# A Nanobody on the Loops and Helices of a Putative Aldolase

The surface in question is a patch of short loops flanked by helices, with two strands contributing at its edge. Much of it is greasy or nearly flat, with proline, glycine, alanine and leucine exposed, and charged helix residues sit around it. It belongs to a putative 4-hydroxy-4-methyl-2-oxoglutarate aldolase from Chloroflexota, and the sequence shown may be one domain of that protein. The binder is a nanobody, a single antibody domain that reaches its target mainly through three loops, CDR1 to CDR3.

Structures and outcomes here are all computed, not measured: each effect is read from a predicted complex and judged where the two proteins meet. Whether any of these designs really binds is unknown.

Target sequence: MSMEIRCLFPDLGPMVGYAATATIRAKSPGHGDQTALYQHVRDVAGPRVVVVQDLDEPPGLGSLWGEVNATIFGALGCAGCVTNGCVRDLKEARAMGFHFFAAGPGVSHAYVRVESAGEPVTVGGLRVSPGDLIHADQHGVLLIPIEVAAELASAAERVVAAEQRLLRWVRSPEFDADELIERRRIKH

Starting nanobody: QVQLQESGGGTVQPGGSLKLSCSAAPEITKKIDFMGWFRQAPGQEREFVAGIWRDIGIAYYADSVKGRFTISRDNAMNAVYLQMNSVKAEDTAVYYCAAKVTPAGFILEEFYKYWGQGTQVTVSS

In silico complex, binder last:
Amino acid sequence: MSMEIRCLFPDLGPMVGYAATATIRAKSPGHGDQTALYQHVRDVAGPRVVVVQDLDEPPGLGSLWGEVNATIFGALGCAGCVTNGCVRDLKEARAMGFHFFAAGPGVSHAYVRVESAGEPVTVGGLRVSPGDLIHADQHGVLLIPIEVAAELASAAERVVAAEQRLLRWVRSPEFDADELIERRRIKH
Amino acid sequence: QVQLQESGGGTVQPGGSLKLSCSAAPEITKKIDFMGWFRQAPGQEREFVAGIWRDIGIAYYADSVKGRFTISRDNAMNAVYLQMNSVKAEDTAVYYCAAKVTPAGFILEEFYKYWGQGTQVTVSS
């Protein structure tokens, strides 16, 4: 049975950010390294999204995400999380605007710990590598290719720059109405 | 004192176009990662219109303006622009520029730290 990952706060709008990745377990005691996750998050360019694979079978026996971690990772520049596990403290996280994308609410930490940070993960059938650009909304979670994002921003910047160049010329002493007409004819 | 400055408001006929501009003061430029526009019609709550993540250049639009309005940014000028096309009477409002210092939630006004003074847009025949 596949777990459905849901947007728990659809009224916050979409979440966009570069992925910081981690795995957790909570079923039994063990050693974790949450410091490695903090370091990894800091190393990802902002804005950030934390993508957490719950390795328990079934997932969701304990949750990493509650008010304390939403506060900490919010302060580290994270917009929210995506997990196949569970989350806690929904009212508190919503109030601070920290997004939860999860299987659902849970009530316990159990023995939750970070097993790894900064490695590729699979959450809801989506393979995510550190630094992937995440877009998430009430309709789902997807990756935006970096080259597509840069291309869209560059195209918009070129239009604005071209407009500014034209305005500077029109306002200058070198402006010539006959030249403007000729430029428009060549361009069509 | 003024950290966000709007311009470009005015009166426009239905179906017409108008371009709004907002510039951010240099002292807040490094602190903000999302800039956008809200609007408030008389007797209504202030609502999100459009916004853009400054660094990645991705834009988001409210459903009511999607396809008609375009937001763009010029990071060298610390500015964002709202091109309003095919305007309707329902677009009459005071338009506010706003900016966030955190990446959390962008559609709700309560998460925005910096606000402009507002510029009136009136759509009338």
């Amino acid at each position: 049975m596949s777990m459905e990952i849901r947007c728990l706060f659809p009224d916050l709008g979409p979440m966009v950010g570069y992925a910081a990745t981690a795995t957790i377990r909570a079923k039994s005691p063990g050693h974790g390294d949450q410091t490695a996750l903090y370091q990894h998050v800091r190393d990802v360019a902002g804005p950030r999204v934390v993508v957490v694979q719950d390795l328990d079978e079934p997932p969701g026996l304990g949750s990493l995400w509650g008010e304390v971690n939403a506060t900490i990772f919010g302060a580290l520049g994270c917009a929210g999380c995506v997990t196949n596990g569970c989350v806690r403290d929904l009212k508190e996280a919503r109030a601070m605007g920290f997004h939860f994308f999860a299987a659902g609410p849970g009530v316990s930490h159990a023995y939750v710990r970070v097993e790894s940070a900064g490695e590729p993960v699979t959450v809801g059938g989506l393979r995510v590598s550190p630094g992937d650009l995440i877009h998430a909304d009430q309709h789902g979670v997807l990756l935006i290719p970096i080259e597509v994002a840069a291309e869209l921003a560059s195209a918009a910047e070129r239009v604005v720059a071209a407009e500014q160049r034209l305005l500077r010329w029109v306002r200058s002493p070198e402006f010539d109405a006959d030249e403007l007409i000729e430029r428009r004819r060549i361009k069509h | 004192q003024v950290q966000l400055q709007e311009s470009g408001g005015g009166t426009v006929q239905p179906g017409g176009s108008l371009k709004l501009s907002c510039s951010a003061a240099p002292e807040i430029t490094k602190k903000i990662d999302f800039m956008g526009w809200f609007r408030q019609a008389p007797g209504q709550e202030r609502e999100f219109v459009a916004g853009i993540w400054r660094d990645i250049g991705i834009a988001y639009y409210a459903d009511s303006v999607k396809g008609r309005f375009t937001i763009s940014r010029d990071n060298a000028m610390n500015a964002v622009y709202l091109q309003m096309n095919s305007v309707k009477a329902e677009d009459t409002a005071v338009y506010y520029c706003a900016a966030k210092v955190t990446p959390a939630g962008f559609i709700l006004e309560e998460f925005y730290k910096y606000w402009g003074q507002g510029t009136q847009v009136t759509v009338s025949s």

Numbering runs sequentially along each chain, so it differs from standard antibody schemes. In the starting model, the binder's CDR2 residues W53, I56 and Y60 lie against the target's V16, Y18 and P14. Its CDR3 spans the target's L12 to P14, G77 to A79 and the stretch around G97. Salt bridges join the binder's K19, R73 and E110 to the target's E163, E157 and R94.

Each trial makes one or two swaps in the template, the best design so far. A design predicted to be better becomes the new template; otherwise the template stays.

## CDR3 and CDR2 over the target's loops

Trial 1. What does F111Y do, near the end of CDR3?

Result: the swap is predicted to diminish binding, so F111 stays. In the template, F111 lies against the target's L12, A95, M96 and G97. With Y111 the model no longer places the binder reliably, so no new contacts can be read. The added hydroxyl may suit this largely nonpolar pocket poorly.

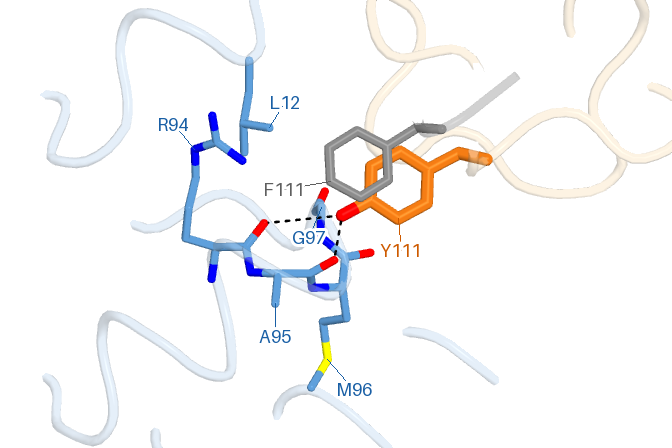
F111Y in close-up, with the old side chain gray, the new one orange and the target's L12, R94, A95, M96 and G97 blue. Here and below, any dashes link polar atoms that lie close in one sampled model; the discussion ignores those that don't recur across predictions.

Trial 2. What if D55N in CDR2 is paired with P103A at the start of CDR3?

Result: the pair is predicted to boost binding, and both swaps enter the template. D55 has no steady partner, whereas N55 forms an H-bond to the backbone of the target's G46. P103 gives up its contacts with G77, C78 and A79, and A103 makes none that last. Elsewhere, the binder's I56 gains P47 and L133, and T102 gains G77. Losing the negative charge at 55 may help, but the trial cannot separate the two swaps.

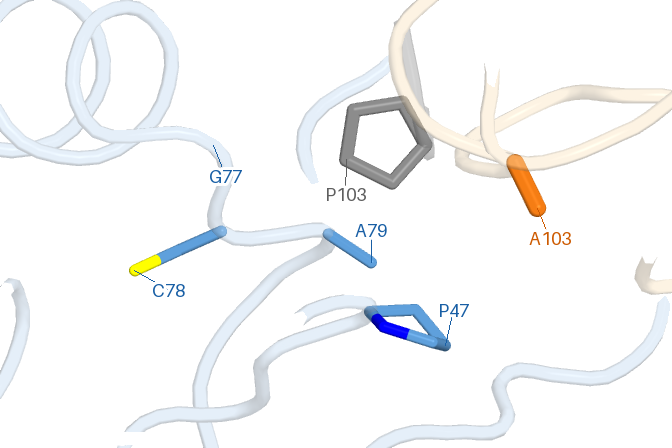
P103A in close-up, with the target's P47, G77, C78 and A79.

Trial 3. How does the template respond to N55D, which restores the original residue, together with I107Y in mid-CDR3?

Result: binding is predicted to diminish, and neither swap is kept. The H-bond from N55 to G46 disappears, leaving D55 only lightly in contact with Y18, G46 and P47. I107 rests on the target's L12 and G13; Y107 keeps only G13. The binder also shifts, and T102 loses G77. A bulkier, more polar side chain at 107 may fit less well, though N55D could share the blame.

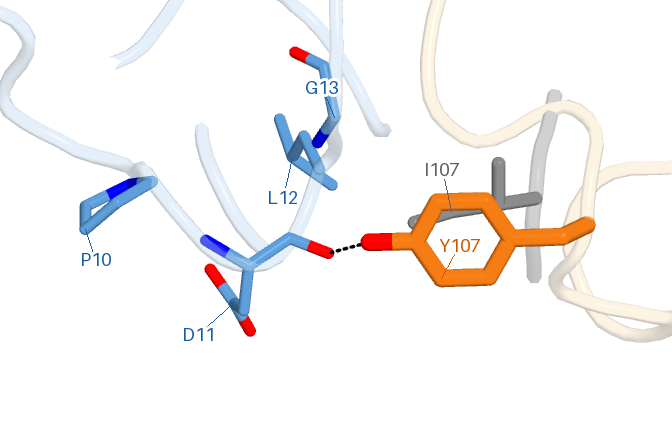
I107Y in close-up, with the target's P10, D11, L12 and G13.

## Along CDR3

Trial 4. What happens when two CDR3 neighbors in space change together, L108F and F111L?

Result: the pair is predicted to diminish binding severely, and the template is unchanged. Before the swaps, L108 only grazes the target's D11, L12 and R94, while F111 covers L12, A95, M96 and G97. Afterwards the binder's placement is too uncertain to read contacts. Moving the aromatic ring from 111 to 108 may upset the packing, but neither swap can be singled out.

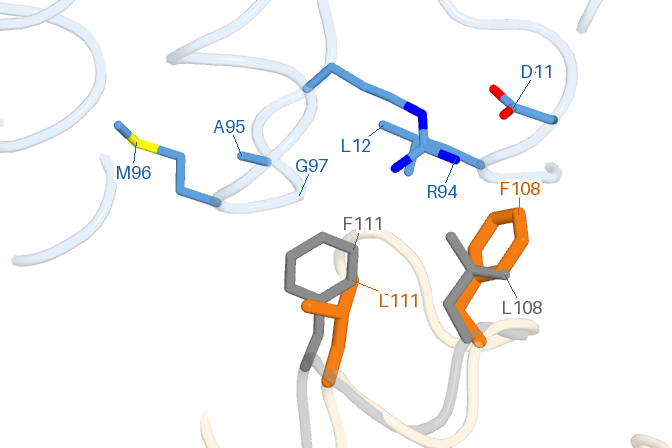
L108F and F111L in close-up, with the target's D11, L12, R94, A95, M96 and G97.

Trial 5. What do G105D and I107L do in the middle of CDR3?

Result: binding is predicted to fall heavily, and both swaps are dropped. G105 sits lightly by the target's L12 and G97, and I107 rests on L12 and G13. The new model has no dependable placement for either side chain. A charged, larger residue at 105 is a plausible cause, since I107L is a mild change between two greasy residues, but the pair leaves this open.

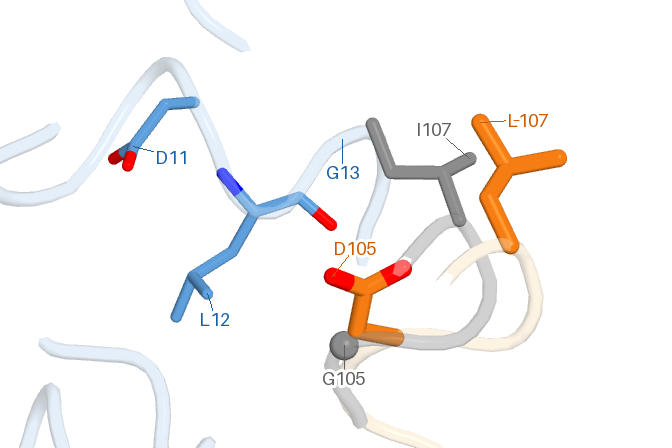
G105D and I107L in close-up, with the target's D11, L12 and G13.

Trial 6. What if T102Y, early in CDR3, is combined with F111Q near its end?

Result: this combination is predicted to diminish binding by a wide margin, so T102 and F111 remain. T102 touches the target's G77, and F111 covers L12, A95, M96 and G97. Neither replacement has a trustworthy position. Q111 would offer a polar amide to mostly nonpolar neighbors, which may hurt, although T102Y changes at the same time.

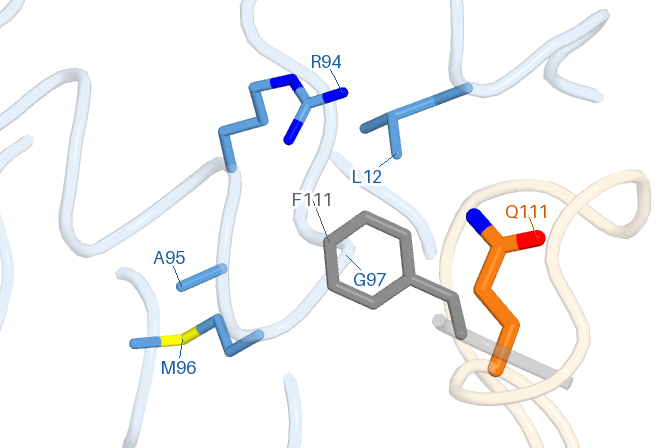
F111Q in close-up, with the target's L12, R94, A95, M96 and G97.

## From CDR1 to the middle of CDR3

Trial 7. Does K31R in CDR1 matter?

Result: binding is predicted to stay about the same, and K31 is retained. Neither side chain holds a steady contact with the target. Both are long and positively charged, so a small effect is unsurprising.

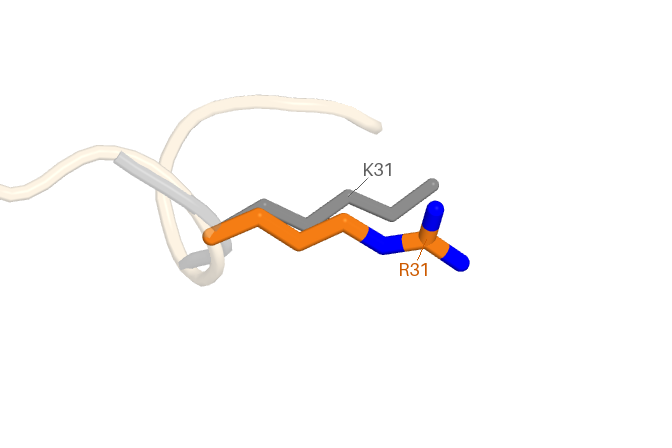
K31R in close-up, with the old binder laid onto the new pose and no target residue close enough to be drawn.

Trial 8. What is the effect of G57D in CDR2 alongside L108F in CDR3?

Result: the pair is predicted to diminish binding, and the template holds. G57 skims the target's A153, while D57 has no lasting contact. F108 settles against D11 and L12, where L108 had only brushed D11, L12 and R94. Yet the binder shifts and I107 loses L12. The larger ring may gain its contacts at its neighbor's expense, though G57D may contribute too.

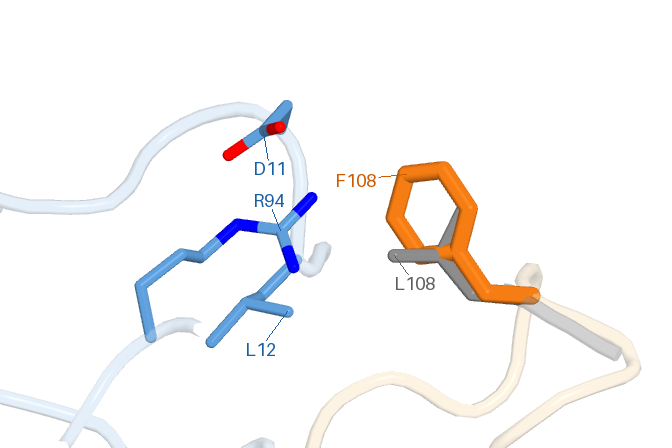
L108F in close-up, with the target's D11, L12 and R94.

Trial 9. What does L108Y do by itself?

Result: the swap is predicted to diminish binding, and L108 stays. On paper the contacts improve: Y108 forms an H-bond to the backbone of the target's D11 and lies against D11 and L12, where L108 makes only light contact. The listed contacts therefore do not explain the loss. A cost of fitting in the bulkier ring is possible, but not shown.

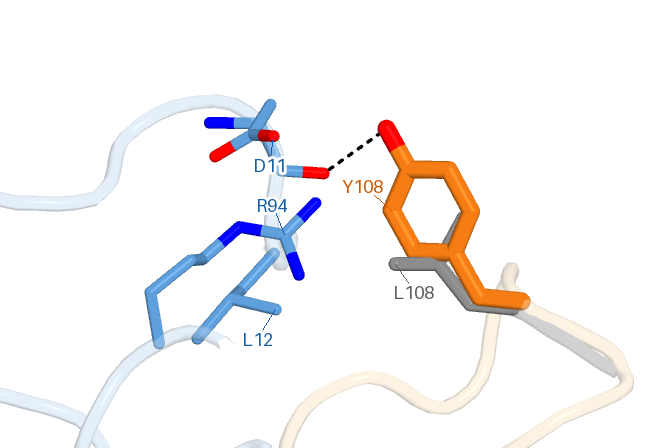
L108Y in close-up, with the target's D11, L12 and R94.

## CDR3 against G13 and P14

Trial 10. What follows from F106P in mid-CDR3?

Result: this single swap is predicted to boost binding, and P106 joins the template. F106 meets only the target's P14; P106 meets both G13 and P14. Around it, W53 gains P14, A103 gains A79, and A104 trades A79 for G97, while T102 loses G77. The compact, rigid proline may let the loop sit closer than the large ring did.

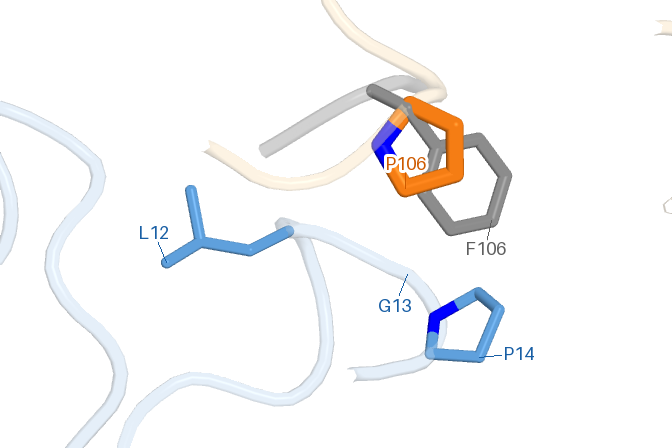
F106P in close-up, with the target's L12, G13 and P14.

Trial 11. How do I107L and F111T act together in CDR3?

Result: together they are predicted to boost binding, and both are carried forward. L107 keeps I107's contacts with the target's L12 and G13, adds D11, and forms a backbone-to-backbone H-bond with L12. T111 gives up most of F111's contacts, merely grazing M96, while L108 now rests on L12. The gains around 107 may outweigh the losses at 111, but the swaps are not tested apart.

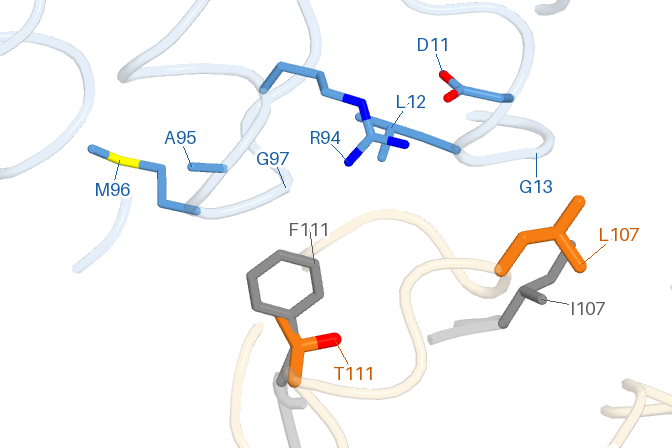
I107L and F111T in close-up, with the target's D11, L12, G13, R94, A95, M96 and G97.

Trial 12. What do G57T in CDR2 and P106K in CDR3 do?

Result: binding is predicted to drop steeply, and the template keeps G57 and P106. G57 lies lightly near the target's A153, and P106 rests on G13 and P14. Once both change, the model gives no reliable arrangement. Replacing a compact nonpolar side chain at 106 with a long charged one may be costly, but G57T cannot be excluded.

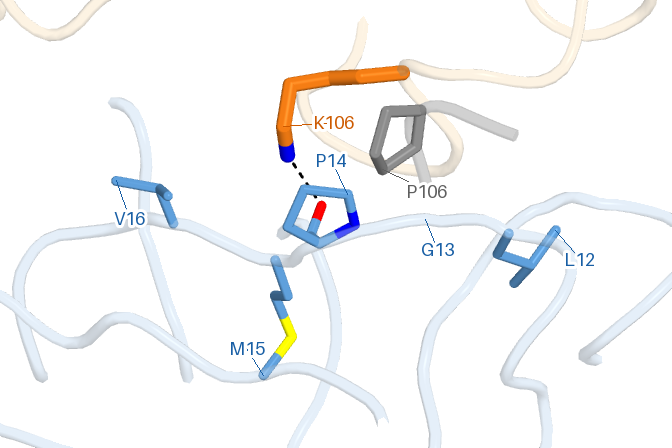
P106K in close-up, with the target's L12, G13, P14, M15 and V16.

## CDR2 and CDR3 side by side

Trial 13. What does R54W do in CDR2?

Result: the swap is predicted to boost binding, and W54 enters the template. Neither R54 nor W54 makes a steady contact with the target, so the contacts do not explain the gain.

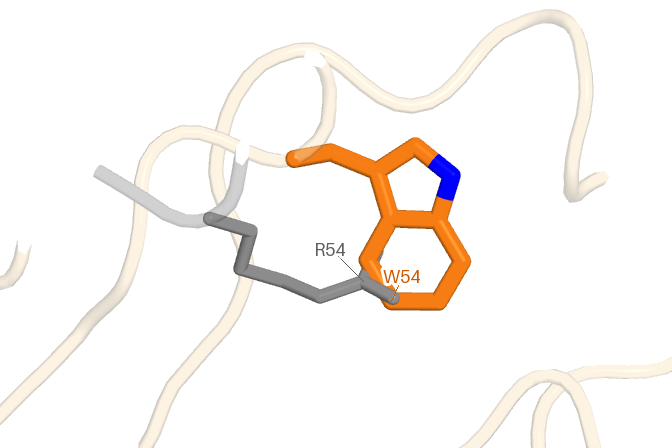
R54W in close-up, with no target residue close enough to be drawn.

Trial 14. What if two adjacent CDR3 residues change, P106I and L107G?

Result: the pair is predicted to diminish binding, and P106 and L107 stay. I106 keeps the target's P14, loses G13 and gains a backbone-to-backbone H-bond with L12. G107 retains L107's own backbone H-bond with L12 but loses the side-chain contacts with D11, L12 and G13. Glycine has no side chain to bury there, a likely part of the loss.

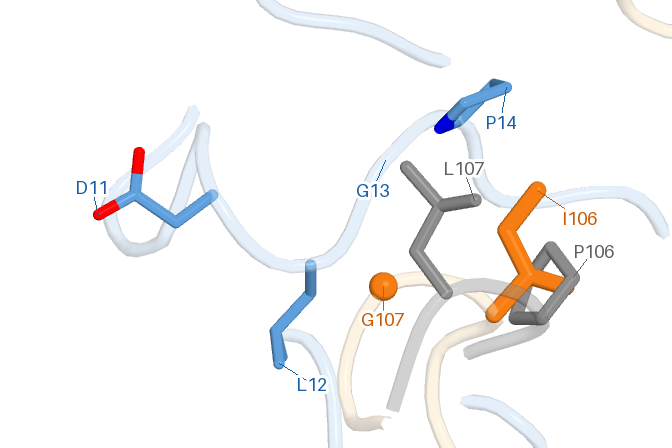
P106I and L107G in close-up, with the target's D11, L12, G13 and P14.

Trial 15. How does W53R in CDR2 fare?

Result: this one swap is predicted to diminish binding drastically, and W53 remains. W53 lies across the target's P14 and V16. R53 keeps only a slight touch on P14, and the binder shifts. A charged side chain is probably a poor substitute for a broad aromatic one against these nonpolar residues.

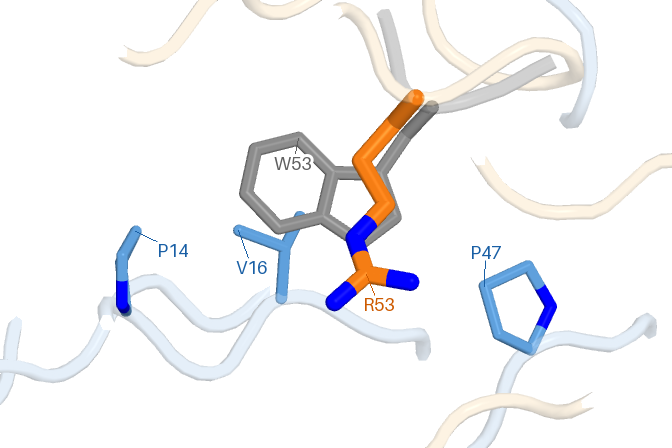
W53R in close-up, with the target's P14, V16 and P47.

Trial 16. What do Y60V in CDR2 and L107K in CDR3 do together?

Result: they are predicted to diminish binding, and neither is adopted. V60 still rests on the target's P14, as Y60 does. K107 keeps the backbone H-bond with L12 and the contacts with L12 and G13, but loses D11. The binder's N75 even gains an H-bond to E157. Putting a charge in a greasy position may explain the loss, with Y60V a possible contributor.

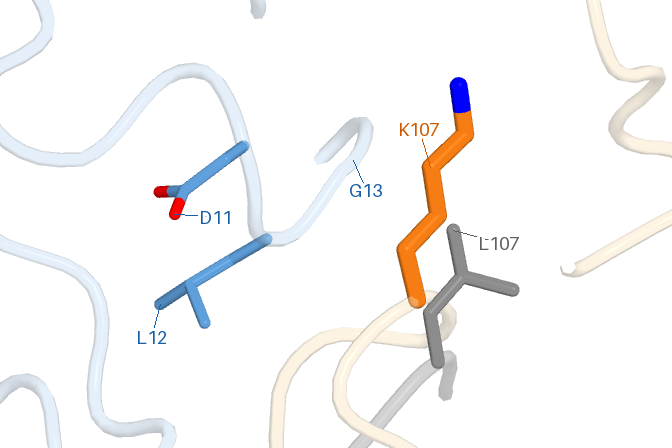
L107K in close-up, with the target's D11, L12 and G13.

Trial 17. What does L108F do alone, now that T111 is beside it?

Result: the swap is predicted to diminish binding, and L108 is kept. L108 rests on the target's L12, while F108 spreads over L12, R94, A95, M96 and G97. More contact does not mean a better prediction here, and the contacts offer no explanation.

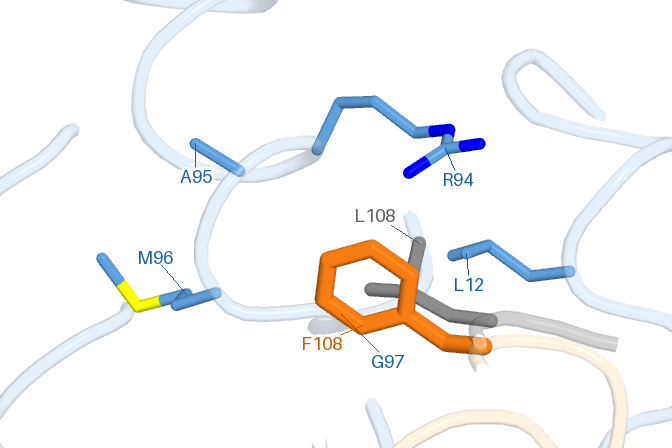
L108F in close-up, with the target's L12, R94, A95, M96 and G97.

Trial 18. Does N55S in CDR2 change the outcome?

Result: binding is predicted to hold about level, and N55 stays. In this template N55 only grazes the target's G46, without the H-bond seen earlier; S55 grazes G46 and P47. Two small, uncharged polar residues with such light contacts may well be interchangeable.

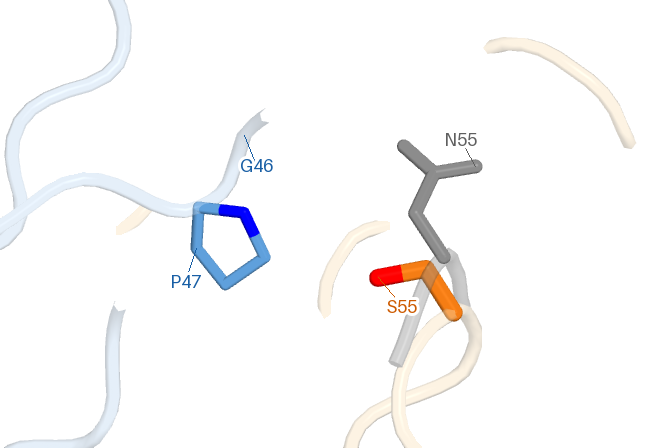
N55S in close-up, with the target's G46 and P47.

The best design overall is the template from trial 13, carrying R54W, D55N, P103A, F106P, I107L and F111T. It is predicted to bind far better than the start, and its modelled interface is confident.

Final nanobody: QVQLQESGGGTVQPGGSLKLSCSAAPEITKKIDFMGWFRQAPGQEREFVAGIWWNIGIAYYADSVKGRFTISRDNAMNAVYLQMNSVKAEDTAVYYCAAKVTAAGPLLEETYKYWGQGTQVTVSS

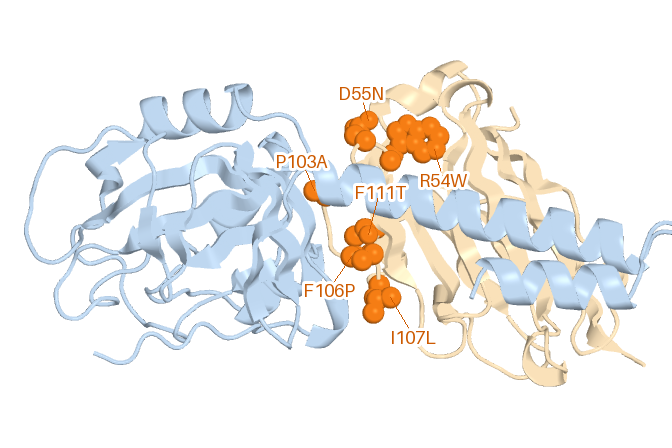
The whole final complex, with the target pale blue, the binder pale orange and the side chains that differ from the start shown as orange spheres.

## What this target wants from a binder

The predictions favor a snug, mostly nonpolar fit, centered on the target's L12, G13 and P14. In CDR2, W53 covers P14 and V16, and the single swap to arginine is very costly, so a broad aromatic side chain is favored over a charged one. I56, against Y18, P47 and L133, and I58, against A149, extend this greasy contact, though neither is tested. Y60 also rests on P14, but its one swap comes paired, so its importance stays open.

In CDR3, position 106 favors compact proline: replacing phenylalanine with it helps by itself, while lysine and isoleucine appear only in losing pairs. Position 107 favors leucine, which combines side-chain contacts with a backbone H-bond to L12. Tyrosine, glycine and lysine there all come in losing pairs, and leucine itself appears in one losing pair and one winning pair. Position 108 favors leucine over phenylalanine or tyrosine, even when the larger rings touch more of the target. Small alanines at 103 and 104 sit close to A79 and G97, and G105 adds a backbone H-bond to G97.

Some positions call for caution. At 111, tyrosine alone does worse than phenylalanine, yet threonine succeeds alongside I107L, so filling that pocket is not essential. At 55, asparagine and serine are about equal, while aspartate appears only on the weaker side of paired comparisons. Tryptophan at 54 is favored for reasons the contacts do not reveal.

What to avoid, then, is charge at 53, probably charge at 106 and 107, and extra bulk at 108. Above all, counting contacts is not enough: on this surface, the predictions reward how well a side chain fits more than how much it touches.